# Fitting a nanobody to the catalytic subunit of molybdopterin synthase

This site on the catalytic subunit of molybdopterin synthase mixes two kinds of chemistry. Its helices carry arginines and glutamates, while nearby loops and strands expose aromatic rings and prolines. A binder has to cover the nonpolar surfaces without crowding them, and give the charged groups partners to make up for the water it displaces. Every structure and binding effect described here is computed, and none has been measured in a laboratory.

Target sequence: MSVELVNGPFDPWARLARAQANLTSQTQCGACAVFVGSMRDFNEGDAVNDMTLEHYPGMTERALSRIVAEAEERWPLGEALIAHRVGPITPGESIVLTAVWSAHREAAFAACRYLIEELKHRAPFWKKETLTAGGTRWVTRNTPAGDGTDQSAGASS

Starting nanobody: QVQLQESGGGLVQPGGSLRLSCAASGFTSDDYFDSWVRQAPEKGLEWVSTINDDGSEIYYKDSVKGRFTVSRDNAKNTLYLQMNSLKPEDAAQYYCARIFEEYRGGRPSSKILRGQGTQVTVSS

Folding the sequences together gives this model.
């Protein structure tokens, strides 16, 4: 399955190894590009204890599947994969794996980057962060400085 | 720009029914989804149900299947949630949310708009 939502502890390295073992075109793929995203213990200037990642079942899978399909149309890929965790997450735990296999490295890098950049903009995840100083904060996206992504969520009118 | 306003909350006994409404105003692009989400005090936001723009795709949280029905009337720009056989665990602030892609500098991004919410209380 090229898109997976994981509702618990997530080991991207085991998931990647399983995908490689099941690859039907392995002898034709000279390149594999991988991105793994993890939860940091610090966000928006605050120390963070944990977060809960919510999403829209059905819609999330459709959005991620569209992104994979777009990558497969744009680059000659052997296999493409997004695995994303939802639910409670603590610092240091993995959140997302994107992986692409292709004949040559150029397509692998380009497509893998496409997967992660598009999902950051298009997958409808919500975050609730529990701060070390106390309280909670809802964040629609975790955007590093300088990437240009708008993370505003609709507020009450 | 889209604005959402929920209504129809109230106090109901276990086993009772309520119908929530969400009035949408403003421009809406094609290919969007409307959802009902809820939040009880000191709990996270919880997804309940989703319906797409023309009503052809509908999804429910397992715990509400068979009890809740989401629907829309596009002539009135209104989303509905019919809640039957209400349980104490259904008590929450209910919000409607609209999820759509918005282009900024030619790049699509997901945007979520949410109303003020309406309170549902279930007690004997």
């Amino acid at each position: 399955m090229s898109v997976e939502l994981v509702n618990g502890p997530f080991d991207p390295w085991a998931r990647l190894a399983r995908a490689q073992a099941n690859l039907t075109s392995q002898t034709q793929c000279g390149a594999c590009a991988v991105f793994v995203g993890s939860m940091r213990d610090f966000n928006e200037g605050d120390a963070v204890n944990d977060m809960t990642l919510e999403h829209y079942p059905g819609m999330t899978e459709r959005a991620l599947s569209r992104i994979v399909a777009e990558a497969e149309e744009r680059w000659p890929l052997g296999e493409a994969l997004i695995a994303h965790r939802v639910g409670p997450i603590t610092p240091g735990e993995s959140i997302v794996l994107t992986a692409v296999w292709s004949a040559h490295r150029e397509a692998a890098f380009a497509a893998c980057r496409y997967l992660i950049e598009e999902l950051k903009h298009r997958a409808p995840f919500w975050k609730k962060e529990t701060l070390t100083a106390g309280g909670t904060r809802w964040v629609t996206r975790n955007t590093p400085a300088g990437d240009g992504t708008d993370q505003s969520a609709g507020a009450s009118s | 720009q889209v604005q959402l306003q929920e209504s129809g909350g109230g106090l109901v006994q276990p086993g009772g029914s309520l119908r929530l409404s969400c009035a949408a105003s403003g421009f809406t692009s094609d290919d969007y989804f409307d959802s009902w989400v809820r939040q009880a005090p000191e709990k996270g936001l919880e997804w309940v149900s989703t319906i797409n723009d023309d009503g052809s795709e509908i999804y429910y949280k397992d715990s509400v299947k068979g009890r809740f029905t989401v629907s829309r009337d596009n002539a009135k720009n209104t989303l509905y949630l019919q809640m039957n056989s209400l349980k104490p665990e259904d008590a929450a602030q209910y919000y409607c949310a609209r999820i759509f892609e918005e282009y900024r500098g030619g790049r699509p991004s997901s945007k979520i708009l949410r109303g003020q919410g309406t309170q549902v209380t279930v007690s004997s």

Numbering runs sequentially along each chain and follows no antibody scheme. Target residues are always labelled as such, and all others belong to the nanobody, whose binding loops are CDR1, CDR2 and CDR3.

In the starting model, D31, E57 and E101 form salt bridges with target R66, R62 and R122, respectively. S35, W47, I99 and I112 gather around target Y56, and framework residues V37 and L45 lie against target W126.

## Trial 1: S35->R and Y59->R

The substitutions S35->R in CDR1 and Y59->R in CDR2 are together predicted to diminish binding greatly. In the starting design, the small S35 sits against target Y56 and the Y59 ring covers target G58. With both arginines present, the nanobody has no reliably modelled position. Crowding at position 35 or repulsion from an arginine-rich site could be responsible, but the pair does not separate the two substitutions. Neither is kept.

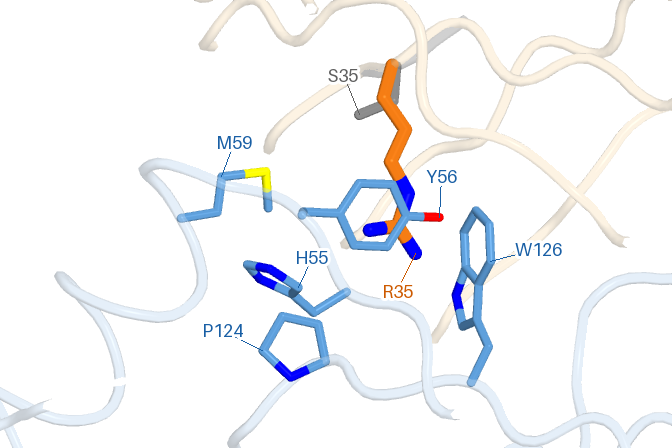
S35->R, with the variant laid onto the earlier design's pose near target Y56, M59 and W126, showing the old side chain in gray, the new one in orange and target residues in blue. The close-ups each come from a single predicted structure, whose polar contacts are dashed; some don't hold up in repeat predictions, and the text doesn't count them.

## Trial 2: T50->L and S110->I

Combining T50->L in CDR2 with S110->I in CDR3 is predicted to diminish binding. Beforehand, T50 only grazes target Y56, while S110 rests on target R122 and makes a backbone-to-backbone hydrogen bond with target H121. Both replacements add nonpolar bulk where room may be limited, although the variant's placement is too uncertain to show new contacts. The starting design stays.

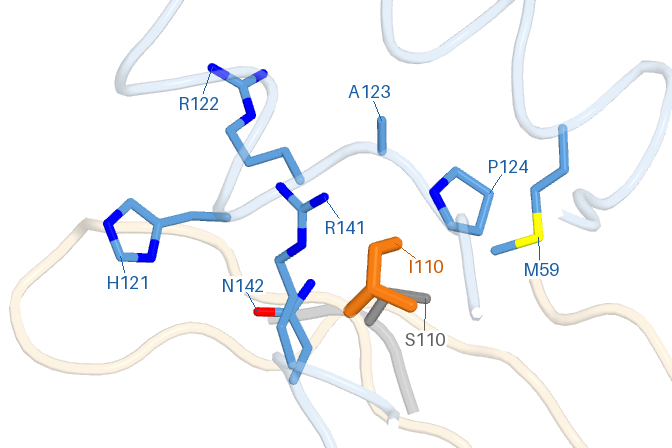
S110->I beside target H121, R122, A123 and P124.

## Trial 3: E101->Q and S109->T

This trial makes E101->Q and S109->T in CDR3, a pair predicted to diminish binding. E101 originally forms a salt bridge with target R122, and S109 brushes target H121. No dependable pose emerges for the variant. Glutamine keeps roughly the shape of glutamate but lacks its charge, so the lost ion pair is a plausible cause, though the threonine may contribute. Both are dropped.

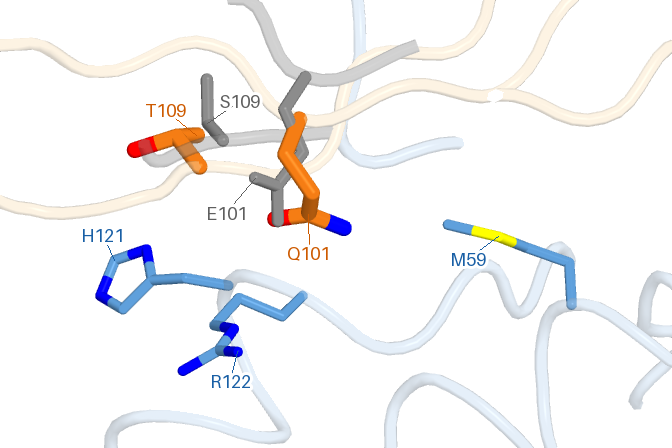
E101->Q and S109->T with target M59, H121 and R122.

## Trial 4: T50->L

On its own, T50->L is predicted to diminish binding sharply. Threonine sits at the edge of contact with target Y56, and with leucine there the complex can no longer be modelled with confidence. The larger side chain may disturb packing around that tyrosine, or the threonine hydroxyl may support the nanobody's own structure. This substitution could account for the loss in trial 2, leaving the effect of S110->I unresolved. T50 stays.

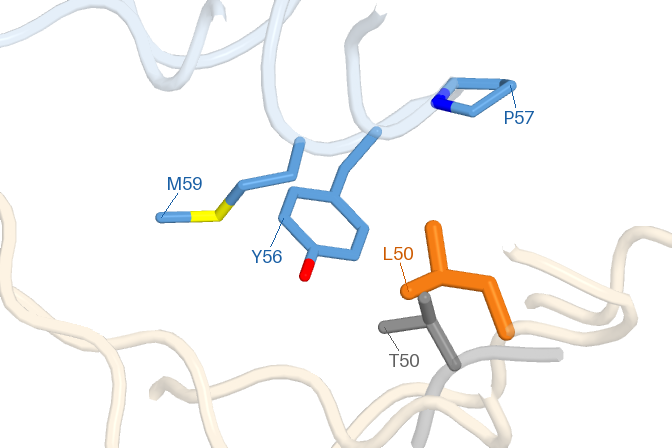
T50->L near target Y56, P57 and M59.

## Trial 5: I112->W

In CDR3, I112->W is predicted to diminish binding by a wide margin. Isoleucine lies against target Y56, whereas the tryptophan variant has no well-defined placement. An indole ring can pack well with tyrosine, but it needs space, and several nanobody side chains already surround this one. Crowding is a reasonable inference, and the starting design remains the best design so far.

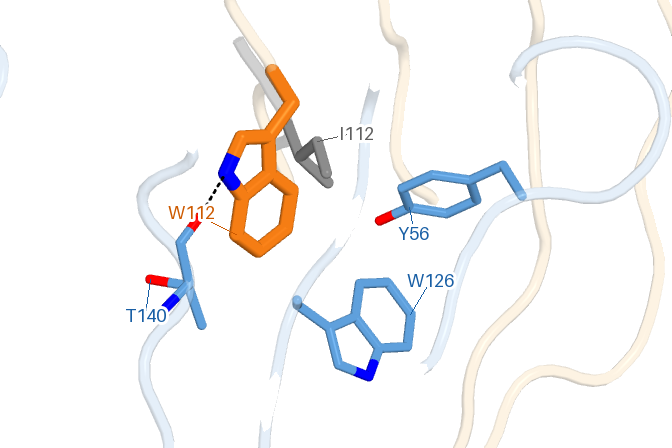
I112->W with target Y56, W126 and T140.

## Trial 6: R104->I

The CDR3 substitution R104->I leaves predicted binding about the same. Neither arginine nor isoleucine holds a lasting contact with the target, which may explain why trading a charge for a hydrocarbon matters so little. The pose shifts and F33 gains contact with target G58, with no clear net benefit. The substitution is not carried forward.

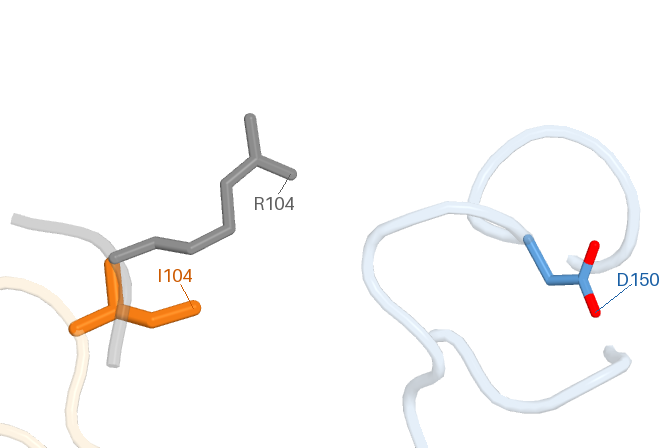
R104->I shown with target D150.

## Trial 7: D53->E

Lengthening a CDR2 side chain with D53->E is predicted to boost binding greatly. Aspartate has no consistent partner on the target, but glutamate forms a salt bridge with target R62 as the pose shifts. The charge is unchanged, so the likely advantage is reach: an extra methylene lets the carboxylate meet the arginine's guanidinium group. This variant becomes the best design so far.

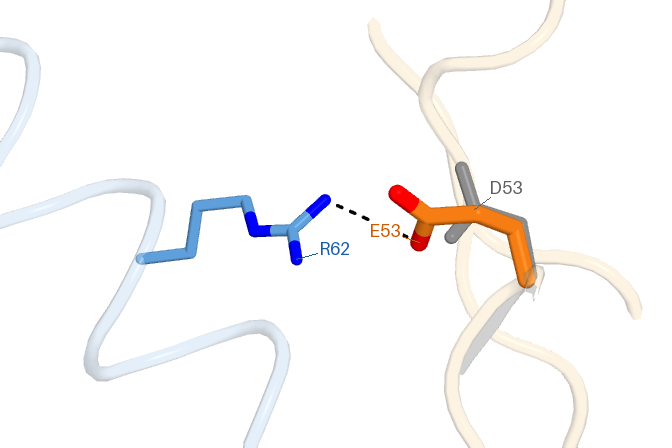
D53->E and target R62, with the old binder laid onto the new pose.

## Trial 8: S110->A

Made on top of E53, S110->A is predicted to boost binding. Alanine preserves the backbone hydrogen bond to target H121 and the contact with target R122, and in a shifted pose it also meets target P124. The hydrogen bond does not need the serine hydroxyl, and a methyl group probably suits the nonpolar proline ring better. A110 is carried forward.

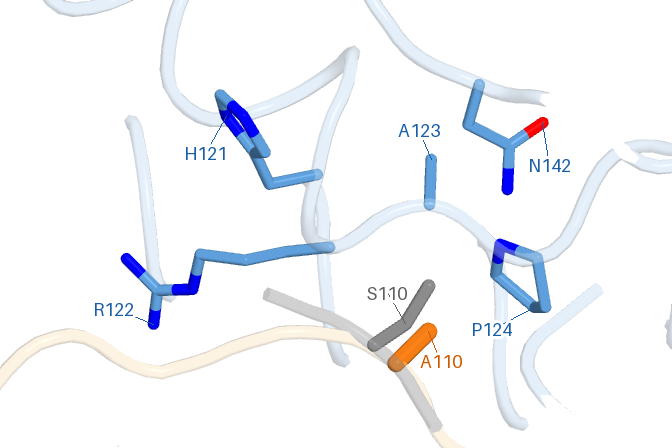
S110->A among target H121, R122, A123, P124 and N142.

## Trial 9: S109->H and I112->T

The CDR3 pair S109->H and I112->T is predicted to boost binding. In the current pose S109 already lies against target H121, and histidine keeps that contact. Threonine only skims target Y56, which isoleucine touches more fully. These contacts do not readily explain the gain. Histidine may offer a broader surface, or threonine may ease crowding, but neither is tested alone. Both join E53 and A110 in the best design so far.

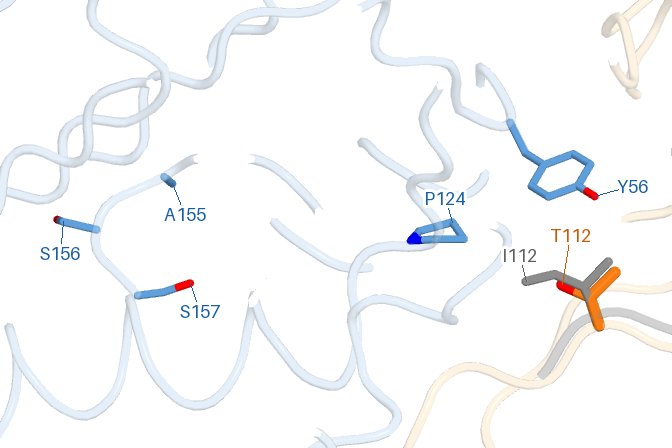
I112->T with target Y56, P124 and A155 to S157.

## Trial 10: A110->F and T112->I

Introducing A110->F along with the reversion T112->I is predicted to diminish binding. Phenylalanine retains the backbone bond to target H121 and the contacts with target R122 and P124, and adds target A123. Isoleucine regains its packing against target Y56 and reaches target P144. However, the pose shifts and R107 loses its hydrogen bond to target H121. The added bulk may buy local contact at the expense of the loop's overall fit. A110 and T112 stay.

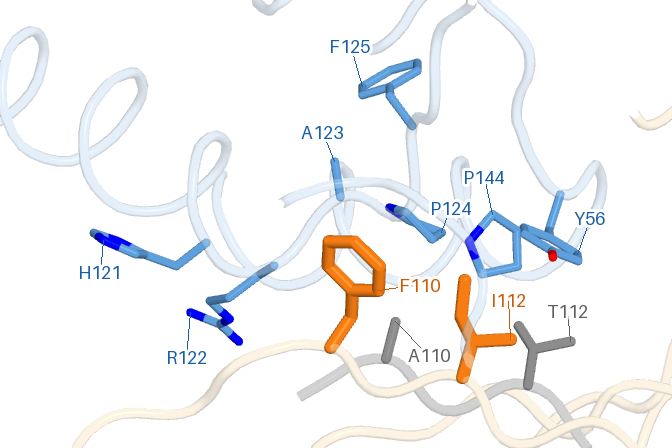
A110->F and T112->I with target Y56, H121 to F125 and P144.

## Trial 11: I99->P and R104->Y

Together, I99->P and R104->Y in CDR3 are predicted to diminish binding severely. In the best design so far, I99 nestles among target Y56, M59 and P124, while R104 has only a glancing contact with target D147. The variant cannot be placed reliably. Proline is the likelier cause, since it shortens a well-packed side chain and constrains the backbone, but a role for the tyrosine cannot be excluded. Neither is kept.

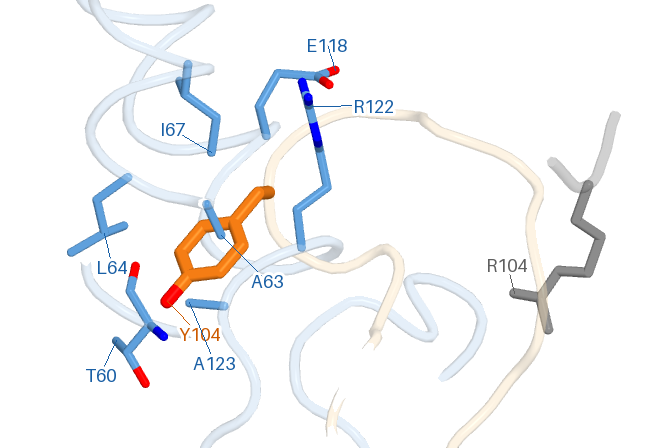
R104->Y, with the variant laid onto the earlier design's pose, near target A63, I67, E118 and R122.

## Trial 12: Y59->W and H109->N

With Y59->W and H109->N, predicted binding is essentially unchanged. Tryptophan covers target P57 and G58 as tyrosine does, while asparagine trades histidine's packing against target H121 for faint contact with target H121 and R122. In the framework, W47 gains target Y56 and loses target W126, and L45 loses its backbone hydrogen bond to that tryptophan. These changes may be minor or may offset one another. The best design so far stands.

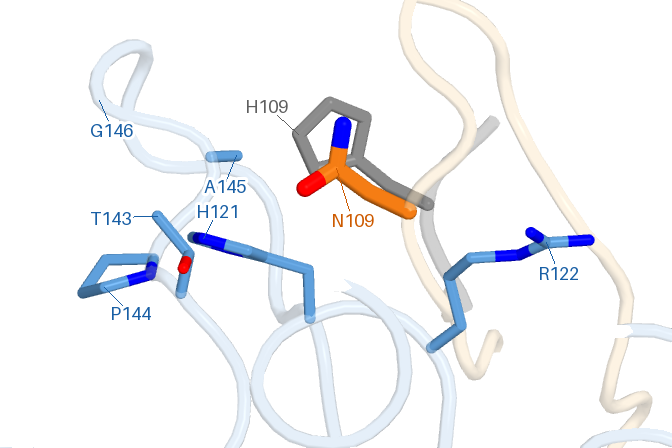
H109->N near target H121, R122 and T143 to G146.

## Trial 13: R107->S

Shortening a CDR3 side chain with R107->S is predicted to have little effect on binding. Arginine forms a salt bridge with target E118 and both hydrogen-bonds to and leans on target H121, whereas serine hardly reaches either. Elsewhere, P108 gains a backbone hydrogen bond to target H121, and E102 comes close to the like-charged target D150. The new bond may compensate in part, but the contacts do not fully explain the even result. R107 is retained.

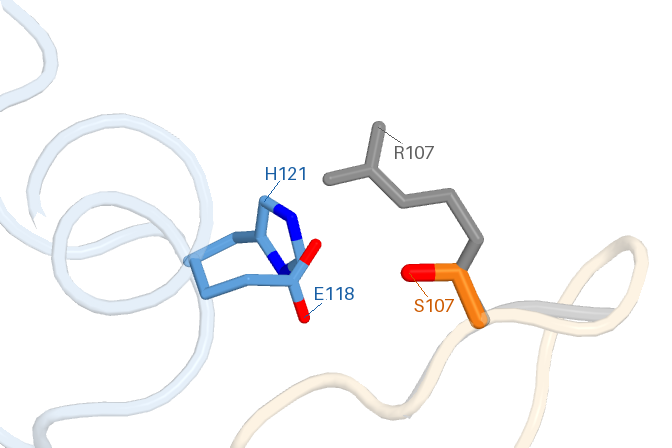
R107->S with target E118 and H121, with the old binder laid onto the new pose.

## Trial 14: H109->W

After H109->W, predicted binding stays about level. Both rings rest against target H121, and the larger one gains no further partner. Position 109 appears to have room for a bulky side chain without rewarding it, so histidine remains.

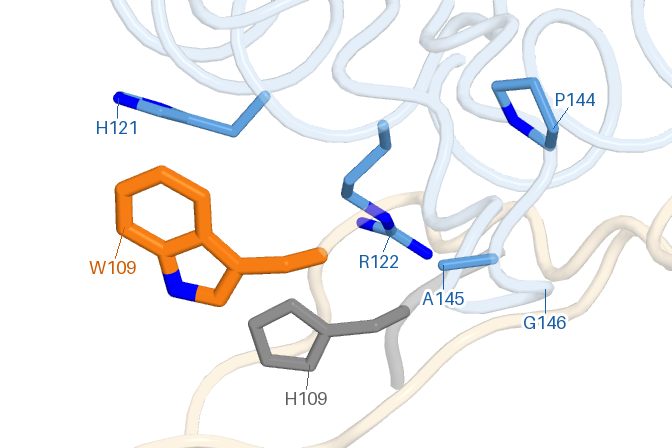
H109->W beside target H121, R122 and P144 to G146.

## Trial 15: R104->S

The substitution R104->S makes no appreciable difference to predicted binding. Arginine's marginal contact with target D147 disappears, and serine finds no steady replacement. Despite the opposite charges, that encounter seems to contribute little. The best design so far is unchanged.

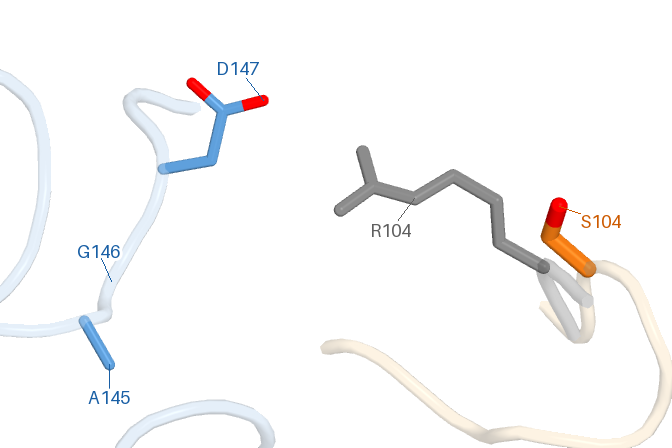
R104->S near target A145, G146 and D147.

## Trial 16: R104->I

Made this time in the design from trial 9, R104->I is predicted to leave binding much as it is. The light touch on target D147 is lost and the pose shifts, with isoleucine making no persistent contact. As in trials 6 and 15, position 104 appears peripheral. The substitution is not adopted.

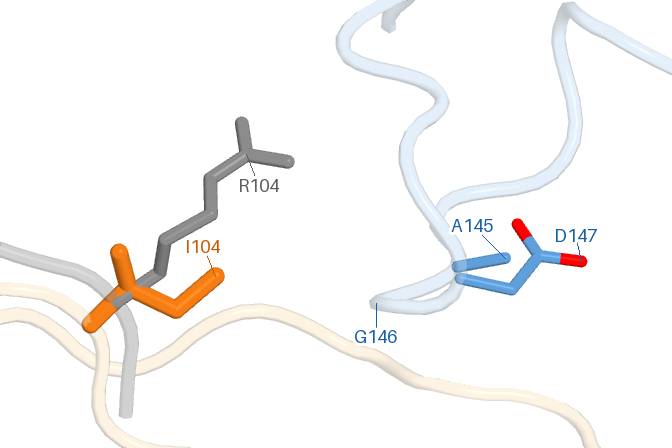
R104->I near target A145, G146 and D147.

## The resulting design

The best design overall comes from trial 9 and carries D53->E, S109->H, S110->A and I112->T. Together these substitutions are predicted to boost binding greatly over the start, and the interface is modelled with confidence.

Final nanobody: QVQLQESGGGLVQPGGSLRLSCAASGFTSDDYFDSWVRQAPEKGLEWVSTINEDGSEIYYKDSVKGRFTVSRDNAKNTLYLQMNSLKPEDAAQYYCARIFEEYRGGRPHAKTLRGQGTQVTVSS

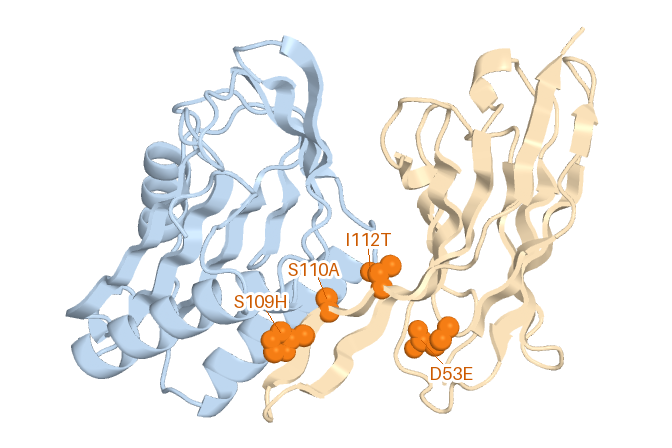
The whole final complex, with the target in pale blue, the binder in pale orange and the side chains that differ from the start as orange spheres.

## What this target wants from a binder

The predictions favor acidic side chains facing the target's helical arginines. D31 pairs with target R62 and R66, E53 with target R62, and E101 with target R66 and R122. Length matters along with charge, as glutamate in place of aspartate at position 53 gives the clearest predicted gain.

On the nonpolar surface, the favored design sets I99 against target Y56, M59 and P124, and spreads the aromatic F33, W47 and Y59 across target P57, G58 and M59. The framework also holds target W126, through W47 packing and an L45 backbone hydrogen bond. Around target Y56, the predictions favor compact residues: serine at 35 and threonine at 50 and 112. At 110, alanine fares best, keeping the backbone bond to target H121 while touching target P124.

Other positions look more permissive. Histidine and tryptophan serve about equally at 109, serine can replace R107, and serine or isoleucine can replace R104.

The changes most clearly disfavored are leucine at 50 and tryptophan at 112. Arginines at 35 and 59, proline at 99, a neutral residue at 101 and large side chains at 110 also call for caution, though each appears only alongside another substitution. Overall, the predictions favor acids long enough to reach their partners and modest side chains where the two proteins already sit close.